User: How does a nanobody grip a site where greasy helical side chains lie beside small polar residues and exposed loops? The target is an anti-sigma factor antagonist from Sphingobacteriales bacterium UPWRP_1.

Target sequence: MEIYQSKMSDGILILSIAGDLDAGSSIEMDRVISEALKNKHYRIFIDCKMLNYISSAGLGVFISHKENVEEKDGSFVFYHMNEKVYNVFELLGLHNIFSIVSNEHDARKLMPYEKN

Starting nanobody, numbered sequentially along the chain: QVQLVESGGGLVQAGGSLRLSCAVSGRLSGDILVGWFRQAPGKEREFVATIIWESGITLYADSVKGRFTISRDTAKNMVFLQMNSLKIEDTALYYCAVIPLYPDSSTGGLGKKVYWGQGTQVTVSS

Here is the predicted structure of the unmutated complex.
């Protein structure tokens, strides 16, 4: 698993992920998310276009941070999730727990810009 | 082959408590999640709570958060749902489920089969 792009856009951290979220690669994902929260980035997009497989360890990364993120009025928004990975989320009811949308445009509708 | 037997359902007044148990027969190994789901008459089955078997990380539906607690006993292959402050809308048939995940990119990680119990009825009266 590789985070092949990490960028800030209008107060939103966008993480683009490629490969598998298995037990080993989940450690790296946890580190990246933990650092983002330490830097007060609580509005996080997960671009799943190249995400092939997710393990319980991968799910655990997002689940374990969900409450802290939401306490800070943030959220995770997932998009471009392939049908197979989505079936894992849907089976576990996670599609009602996490925001999962088709694309970045729809994700941005959930998180309006912070402009002065 | 995995088989699940739920127990602990019953009739309880609003504000009361129940503890559901799920005994899992068969081998629980590998990448496994165990959860509780419920289905009220005429409604779709809905997620209640899940626990990642190895790590013990838990997740709850918003409607039950703070009132329900999922736990496990890995030595006895048992999963529990402690339900406090029960409301009339918690009335449903409650199912335990075992959800294996496999490192298989052709499935996104999902095992071939989710295992469901037969369910235990919880009825909350005013």

Reply: It has to cover the greasy parts without stranding polar groups away from water. Every structure and binding effect here is a computed judgement of a modelled interface, not a measurement.

User: Summarise what the double swap I57H and T107Q does to binding.

Reply: Reduced binding is predicted. The binder's Ile57, in CDR2, packs against target Gly60 and Ile63, while the more polar histidine finds no lasting contact. CDR3 position 107 only grazes the target either way. The lost packing is the likelier cause, though the swaps aren't separated.

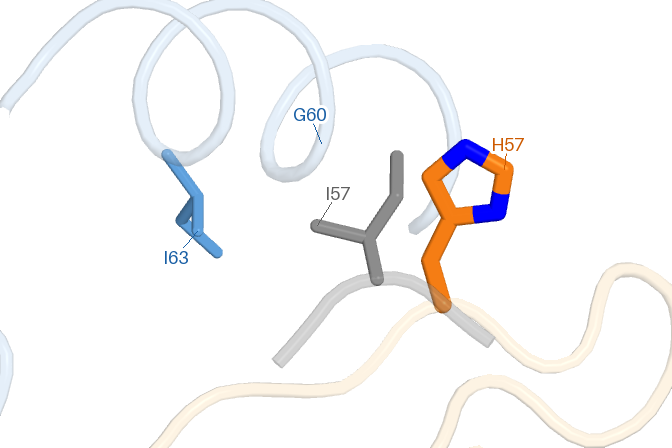
I57H near target Gly60 and Ile63, with the old side chain gray, the new one orange and target residues blue. The close-ups each come from a single predicted structure, whose polar contacts are dashed; only those that persist from model to model count as bonds in the text.

User: Can G109K out-bind the incumbent, the best design so far?

Reply: No, it is predicted to fall short. The binder's Gly109, in CDR3, brushes target Tyr53, Ile54 and Val88. Lysine finds no partner, and neighbouring Leu110 leaves target Leu91. The loop may need glycine's flexibility.

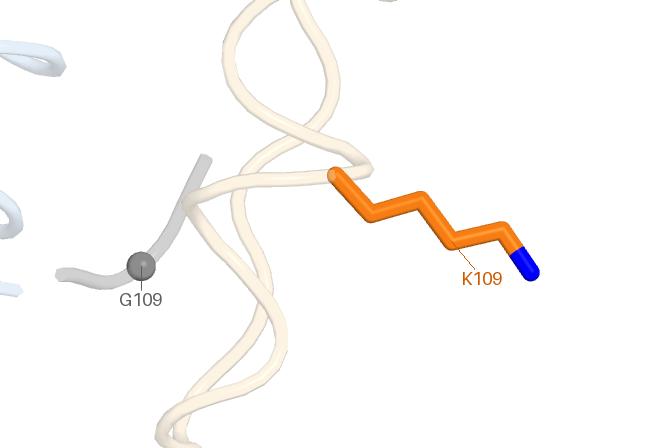
G109K, with the old binder laid onto the new pose and no target residue close enough to draw.

User: I'm thinking about D31L. Worth it?

Reply: Probably not; predicted binding falls steeply. The binder's Asp31, in CDR1, hydrogen-bonds to the side chain and backbone of target Ser56. A leucine side chain cannot do that, and the design has no reliable docked position.

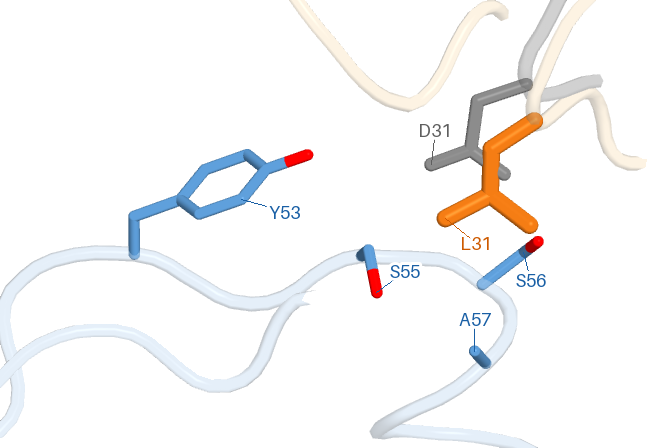
D31L laid onto the earlier design's pose, near target Tyr53, Ser55, Ser56 and Ala57.

User: Describe how S105P binds compared with the incumbent.

Reply: It binds more tightly in the prediction and becomes the incumbent. The binder's Ser105, in CDR3, rests against target Asn52; proline keeps that contact and also reaches Tyr53. Proline packs well on aromatic rings and may stiffen the loop too.

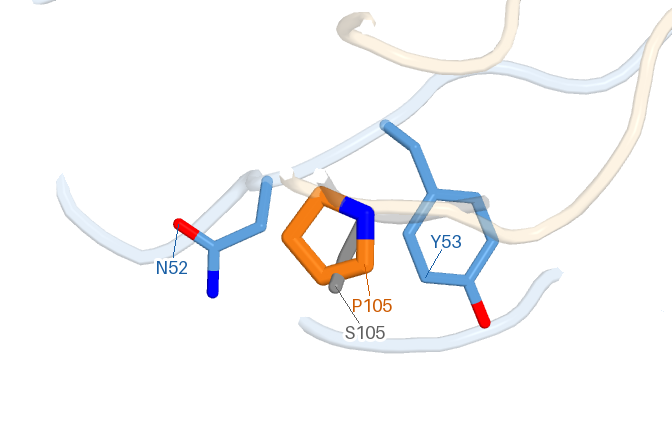
S105P beside target Asn52 and Tyr53.

User: What is the binding consequence of L28I?

Reply: Weaker predicted binding. Neither side chain at this CDR1 position stays in touch with the target. The binder's Asp31 even gains a hydrogen bond to target Tyr53, so the contacts don't explain the drop.

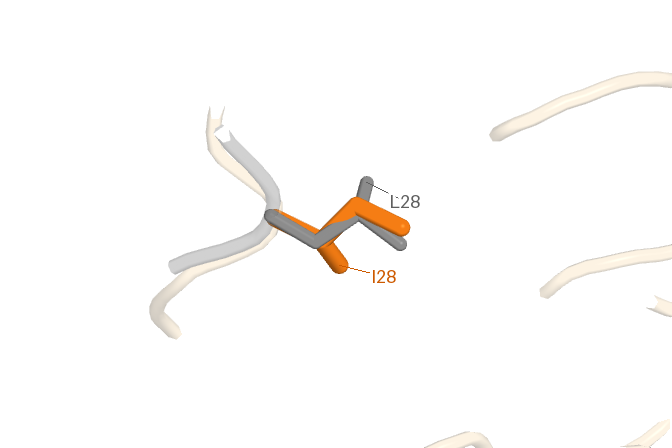
L28I, with no target residue close enough to draw.

User: Can T107Y beat the incumbent?

Reply: No, it is expected to bind less well. The binder's Thr107 skims target Lys84 and Val88, whereas tyrosine settles on nothing. Binder Leu101 gains contacts, but Pro105 leaves target Asn52, and Gly108 loses its backbone hydrogen bond to target Ile54. The bulky ring seems to rearrange CDR3.

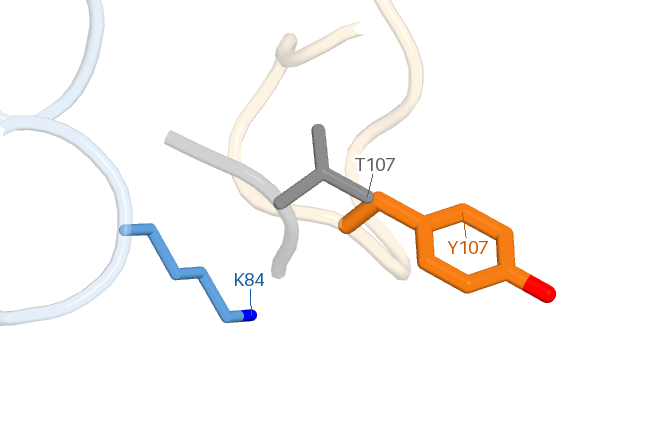
T107Y near target Lys84.

User: Are L59R and G109P worth making together?

Reply: Probably not; a large loss of binding is predicted, with no trustworthy pose. The binder's Leu59, in CDR2, lies on target Ile63, Leu94 and Ile97, a greasy patch ill suited to arginine's charge. Proline at 109 restricts a flexible stretch of CDR3. Either could be responsible.

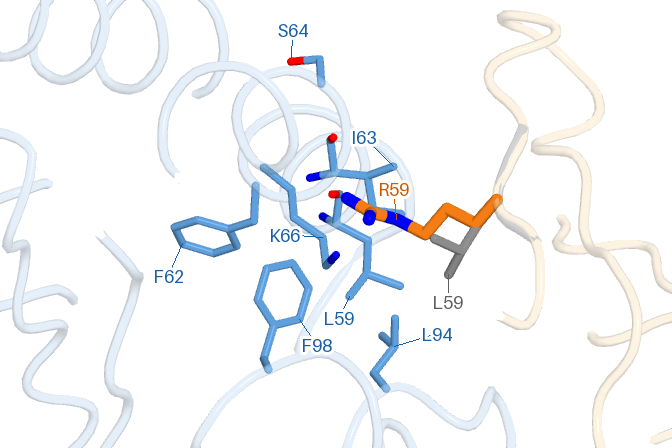
L59R laid onto the earlier design's pose, near target Leu59, Phe62, Ile63, Ser64, Lys66, Leu94 and Phe98.

User: How does P100A compare with the incumbent?

Reply: It is predicted to bind more tightly and takes over, keeping S105P. Neither residue at this CDR3 position holds a target contact, so the effect looks indirect, perhaps a relaxed backbone letting the binder reseat. Binder Phe37 now meets target Leu91, and binder Leu33 moves from target Leu92 to target Leu59. The binder's Asp31 gains a hydrogen bond to target Tyr53 while loosening its hold on Ser56.

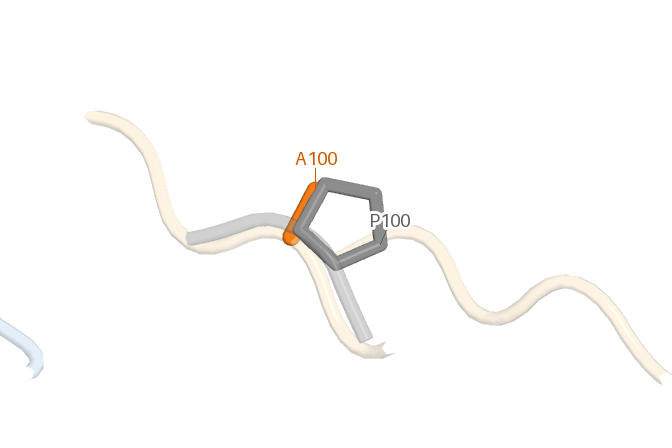
P100A, with no target residue within drawing range.

User: Sum up the effect of I57Y with P103D.

Reply: Predicted binding is greatly reduced, and no dependable pose emerges. The binder's Ile57 had fitted against target Gly60 and Ile63, and its Pro103, in CDR3, against target Tyr53. Tyrosine may crowd the helix, or aspartate may be repelled by target Asp20; the pair can't be disentangled.

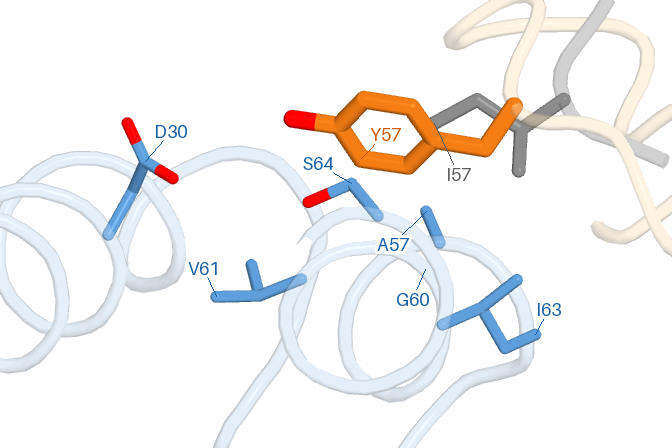
I57Y near target Asp30, Ala57, Gly60, Val61, Ile63 and Ser64.

User: Can I99Y plus L110Q out-bind the incumbent?

Reply: No, the prediction is about a tie, so neither CDR3 swap is kept. Binder Tyr99 packs on target Leu91 as isoleucine does, adds Leu92 and hydrogen-bonds to the Leu91 backbone. Binder Gln110 keeps leucine's contacts with target Tyr53, Val85 and Val88, reaches Lys84 and hydrogen-bonds to the backbone of Asn52 and Ile54. However, binder Phe37 and Thr50 come off target Leu91 and Leu92. Those losses, and the cost of stripping water from polar groups, may cancel the gains.

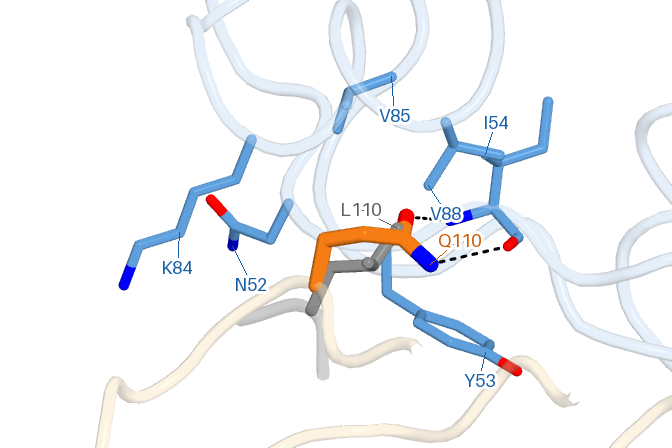
L110Q among target Asn52, Tyr53, Ile54, Lys84, Val85 and Val88.

User: What about L59V? Worth it?

Reply: Not for binding; little change is expected, and leucine stays. The shorter valine still covers target Ile63 and Leu94 but misses Ile97, while binder Leu33 regains target Leu92. The patch apparently tolerates a smaller hydrophobic residue.

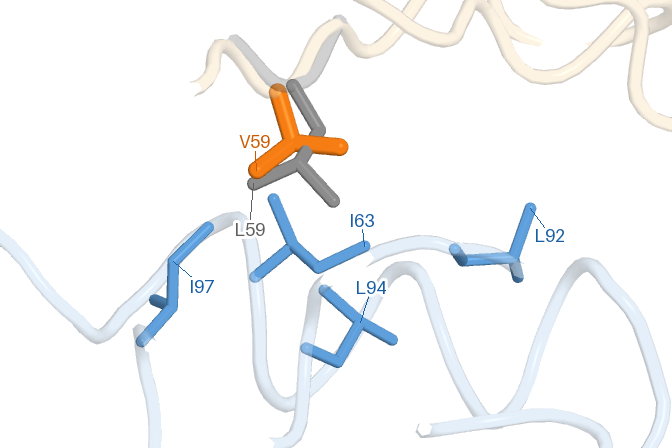
L59V near target Ile63, Leu92, Leu94 and Ile97.

User: Describe D31Y relative to the incumbent.

Reply: It is predicted to bind far more weakly, with no convincing placement. The binder's Asp31 hydrogen-bonds to target Tyr53 and Ser56 and nestles against Ser55. Tyrosine can hydrogen-bond too, but its hydroxyl sits beyond a large ring, probably too far out to replace the compact carboxylate.

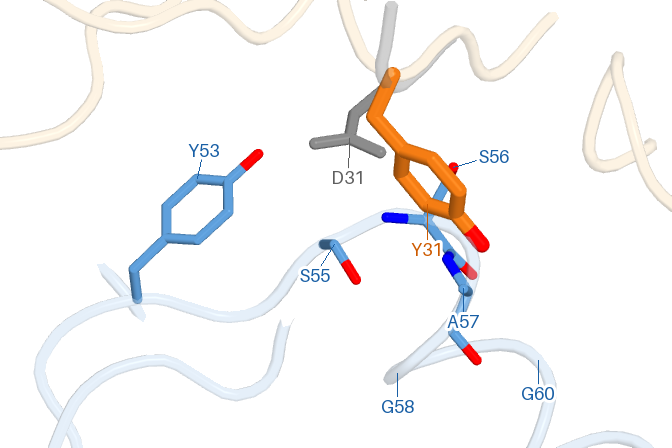
D31Y laid onto the earlier design's pose, near target Tyr53, Ser55, Ser56, Ala57, Gly58 and Gly60.

User: Summarise the consequence of combining L28I and P103K.

Reply: Enhanced binding is predicted, and both swaps join the incumbent. Binder Lys103 packs on target Tyr53, as proline did, and adds a salt bridge to target Asp20. The binder's Asp31 also recovers its hydrogen bond to the target Ser56 backbone, though binder Leu101 leaves Tyr53 for Ser55. Ile28 still has no lasting contact and fared worse alone in an earlier design, so lysine is the likely contributor, although it isn't tested by itself.

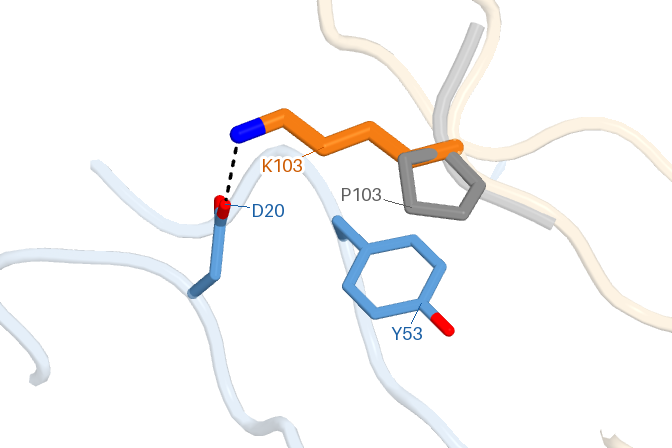
P103K beside target Asp20 and Tyr53.

User: Can D31L out-bind this incumbent?

Reply: No, it falls short in the prediction. Leucine only brushes target Tyr53, Ser55 and Ser56, giving up aspartate's hydrogen bonds, and binder Phe47 slips off target Gly93. The complex does keep a pose this time, perhaps because the rest of the interface now compensates.

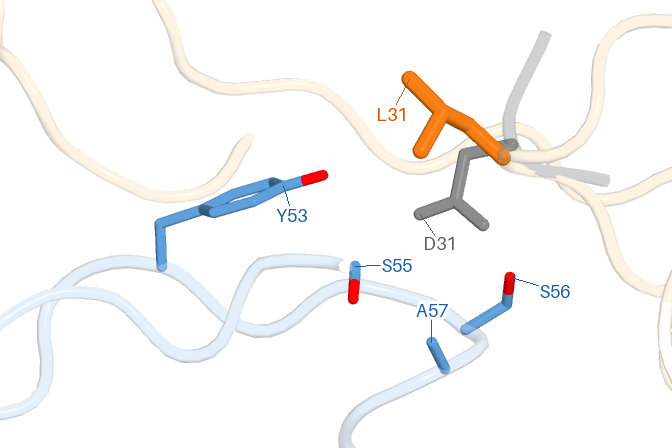
D31L near target Tyr53, Ser55, Ser56 and Ala57.

User: Is Y102F worthwhile?

Reply: Not for binding; essentially no change is expected, and it isn't adopted. Either ring at this CDR3 position merely grazes target Tyr53, so the hydroxyl seems to contribute little.

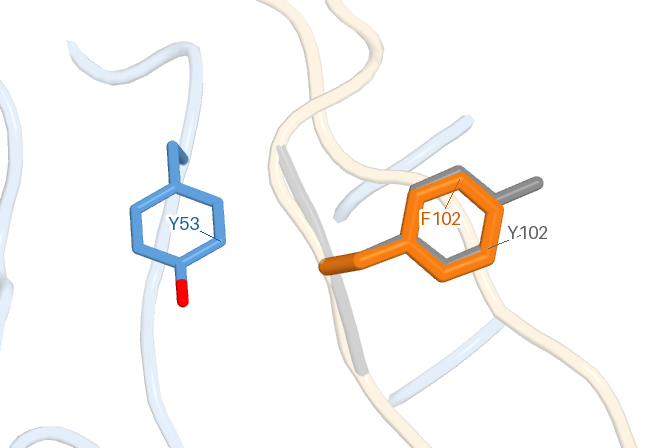
Y102F near target Tyr53.

User: How does the design with L59M and L101F compare?

Reply: Its modelled binding is much weaker. Binder Met59 keeps target Ile63 and Leu94 but loses Ile97. In CDR3, Phe101 retains leucine's contacts with target Ser55 and Val88 and extends to the target's Ser56 and Leu59, while binder Lys103 packs less against target Asp20. Valine at 59 also missed Ile97 without a penalty, so crowding by the phenylalanine is a reasonable suspicion, but neither swap is isolated.

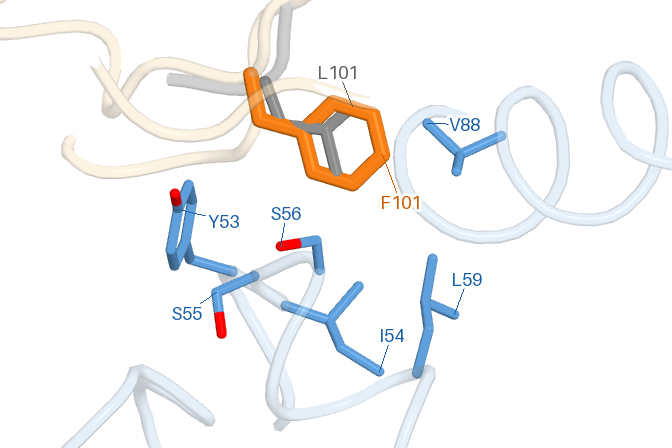
L101F among target Tyr53, Ile54, Ser55, Ser56, Leu59 and Val88.

User: And the binding consequence of T50K with I99Y?

Reply: Sharply reduced binding is predicted, without a credible pose. The binder's Thr50, in CDR2, had packed on target Leu92, and its Ile99 on target Leu91. Tyr99 was tolerated alongside L110Q, which points tentatively to the long, charged lysine being forced against a hydrophobic surface.

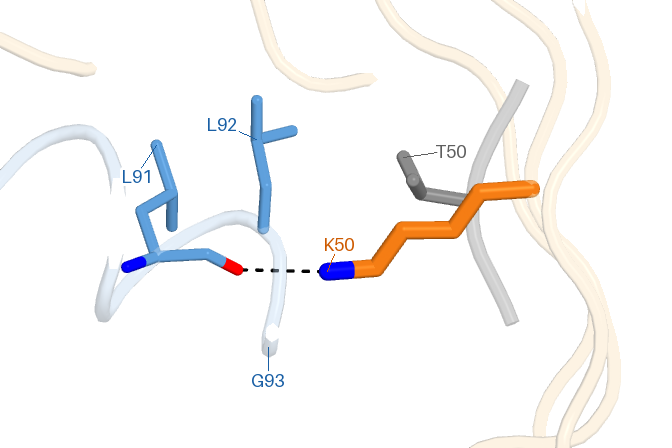
T50K near target Leu91, Leu92 and Gly93.

User: Which design comes out best overall?

Reply: The one carrying L28I, P100A, P103K and S105P. Its interface is confidently modelled, and its predicted binding is far better than the starting nanobody's.

Final sequence: QVQLVESGGGLVQAGGSLRLSCAVSGRISGDILVGWFRQAPGKEREFVATIIWESGITLYADSVKGRFTISRDTAKNMVFLQMNSLKIEDTALYYCAVIALYKDPSTGGLGKKVYWGQGTQVTVSS

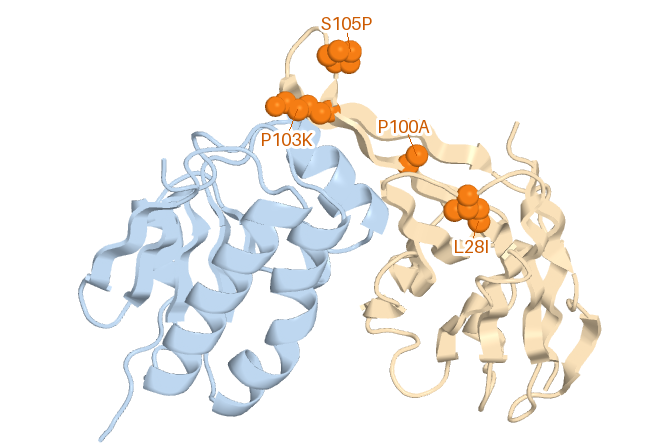
The final complex, with the target pale blue, the binder pale orange and side chains that differ from the start as orange spheres.

User: So what does this target want from a binder?

Reply: The predictions favor uncharged, mostly hydrophobic cover for its helices. Binder Ile57 and Leu59 lie over target Gly60, Ile63, Leu94 and Ile97, with valine acceptable at 59. Binder Phe37, Phe47, Thr50 and Ile99 cover target Leu91 and Leu92, while binder Leu101 and Leu110 meet target Val88.

At the polar edge, they favor a compact hydrogen-bonding aspartate at binder position 31, facing target Tyr53 and Ser56, and probably a lysine at 103 that lies along target Tyr53 to reach Asp20. CDR3 shape seems to matter as well: Ala100 and Pro105 each improve predicted binding, though neither makes a steady contact in the final model, and glycine is preferred at 109.

Avoid leucine or tyrosine at binder position 31 and bulk at 107. On the less certain evidence of paired swaps, also avoid positive charge at 50 or 59, negative charge at 103, and rings at 57 or 101. Extra contacts alone don't guarantee better predicted binding.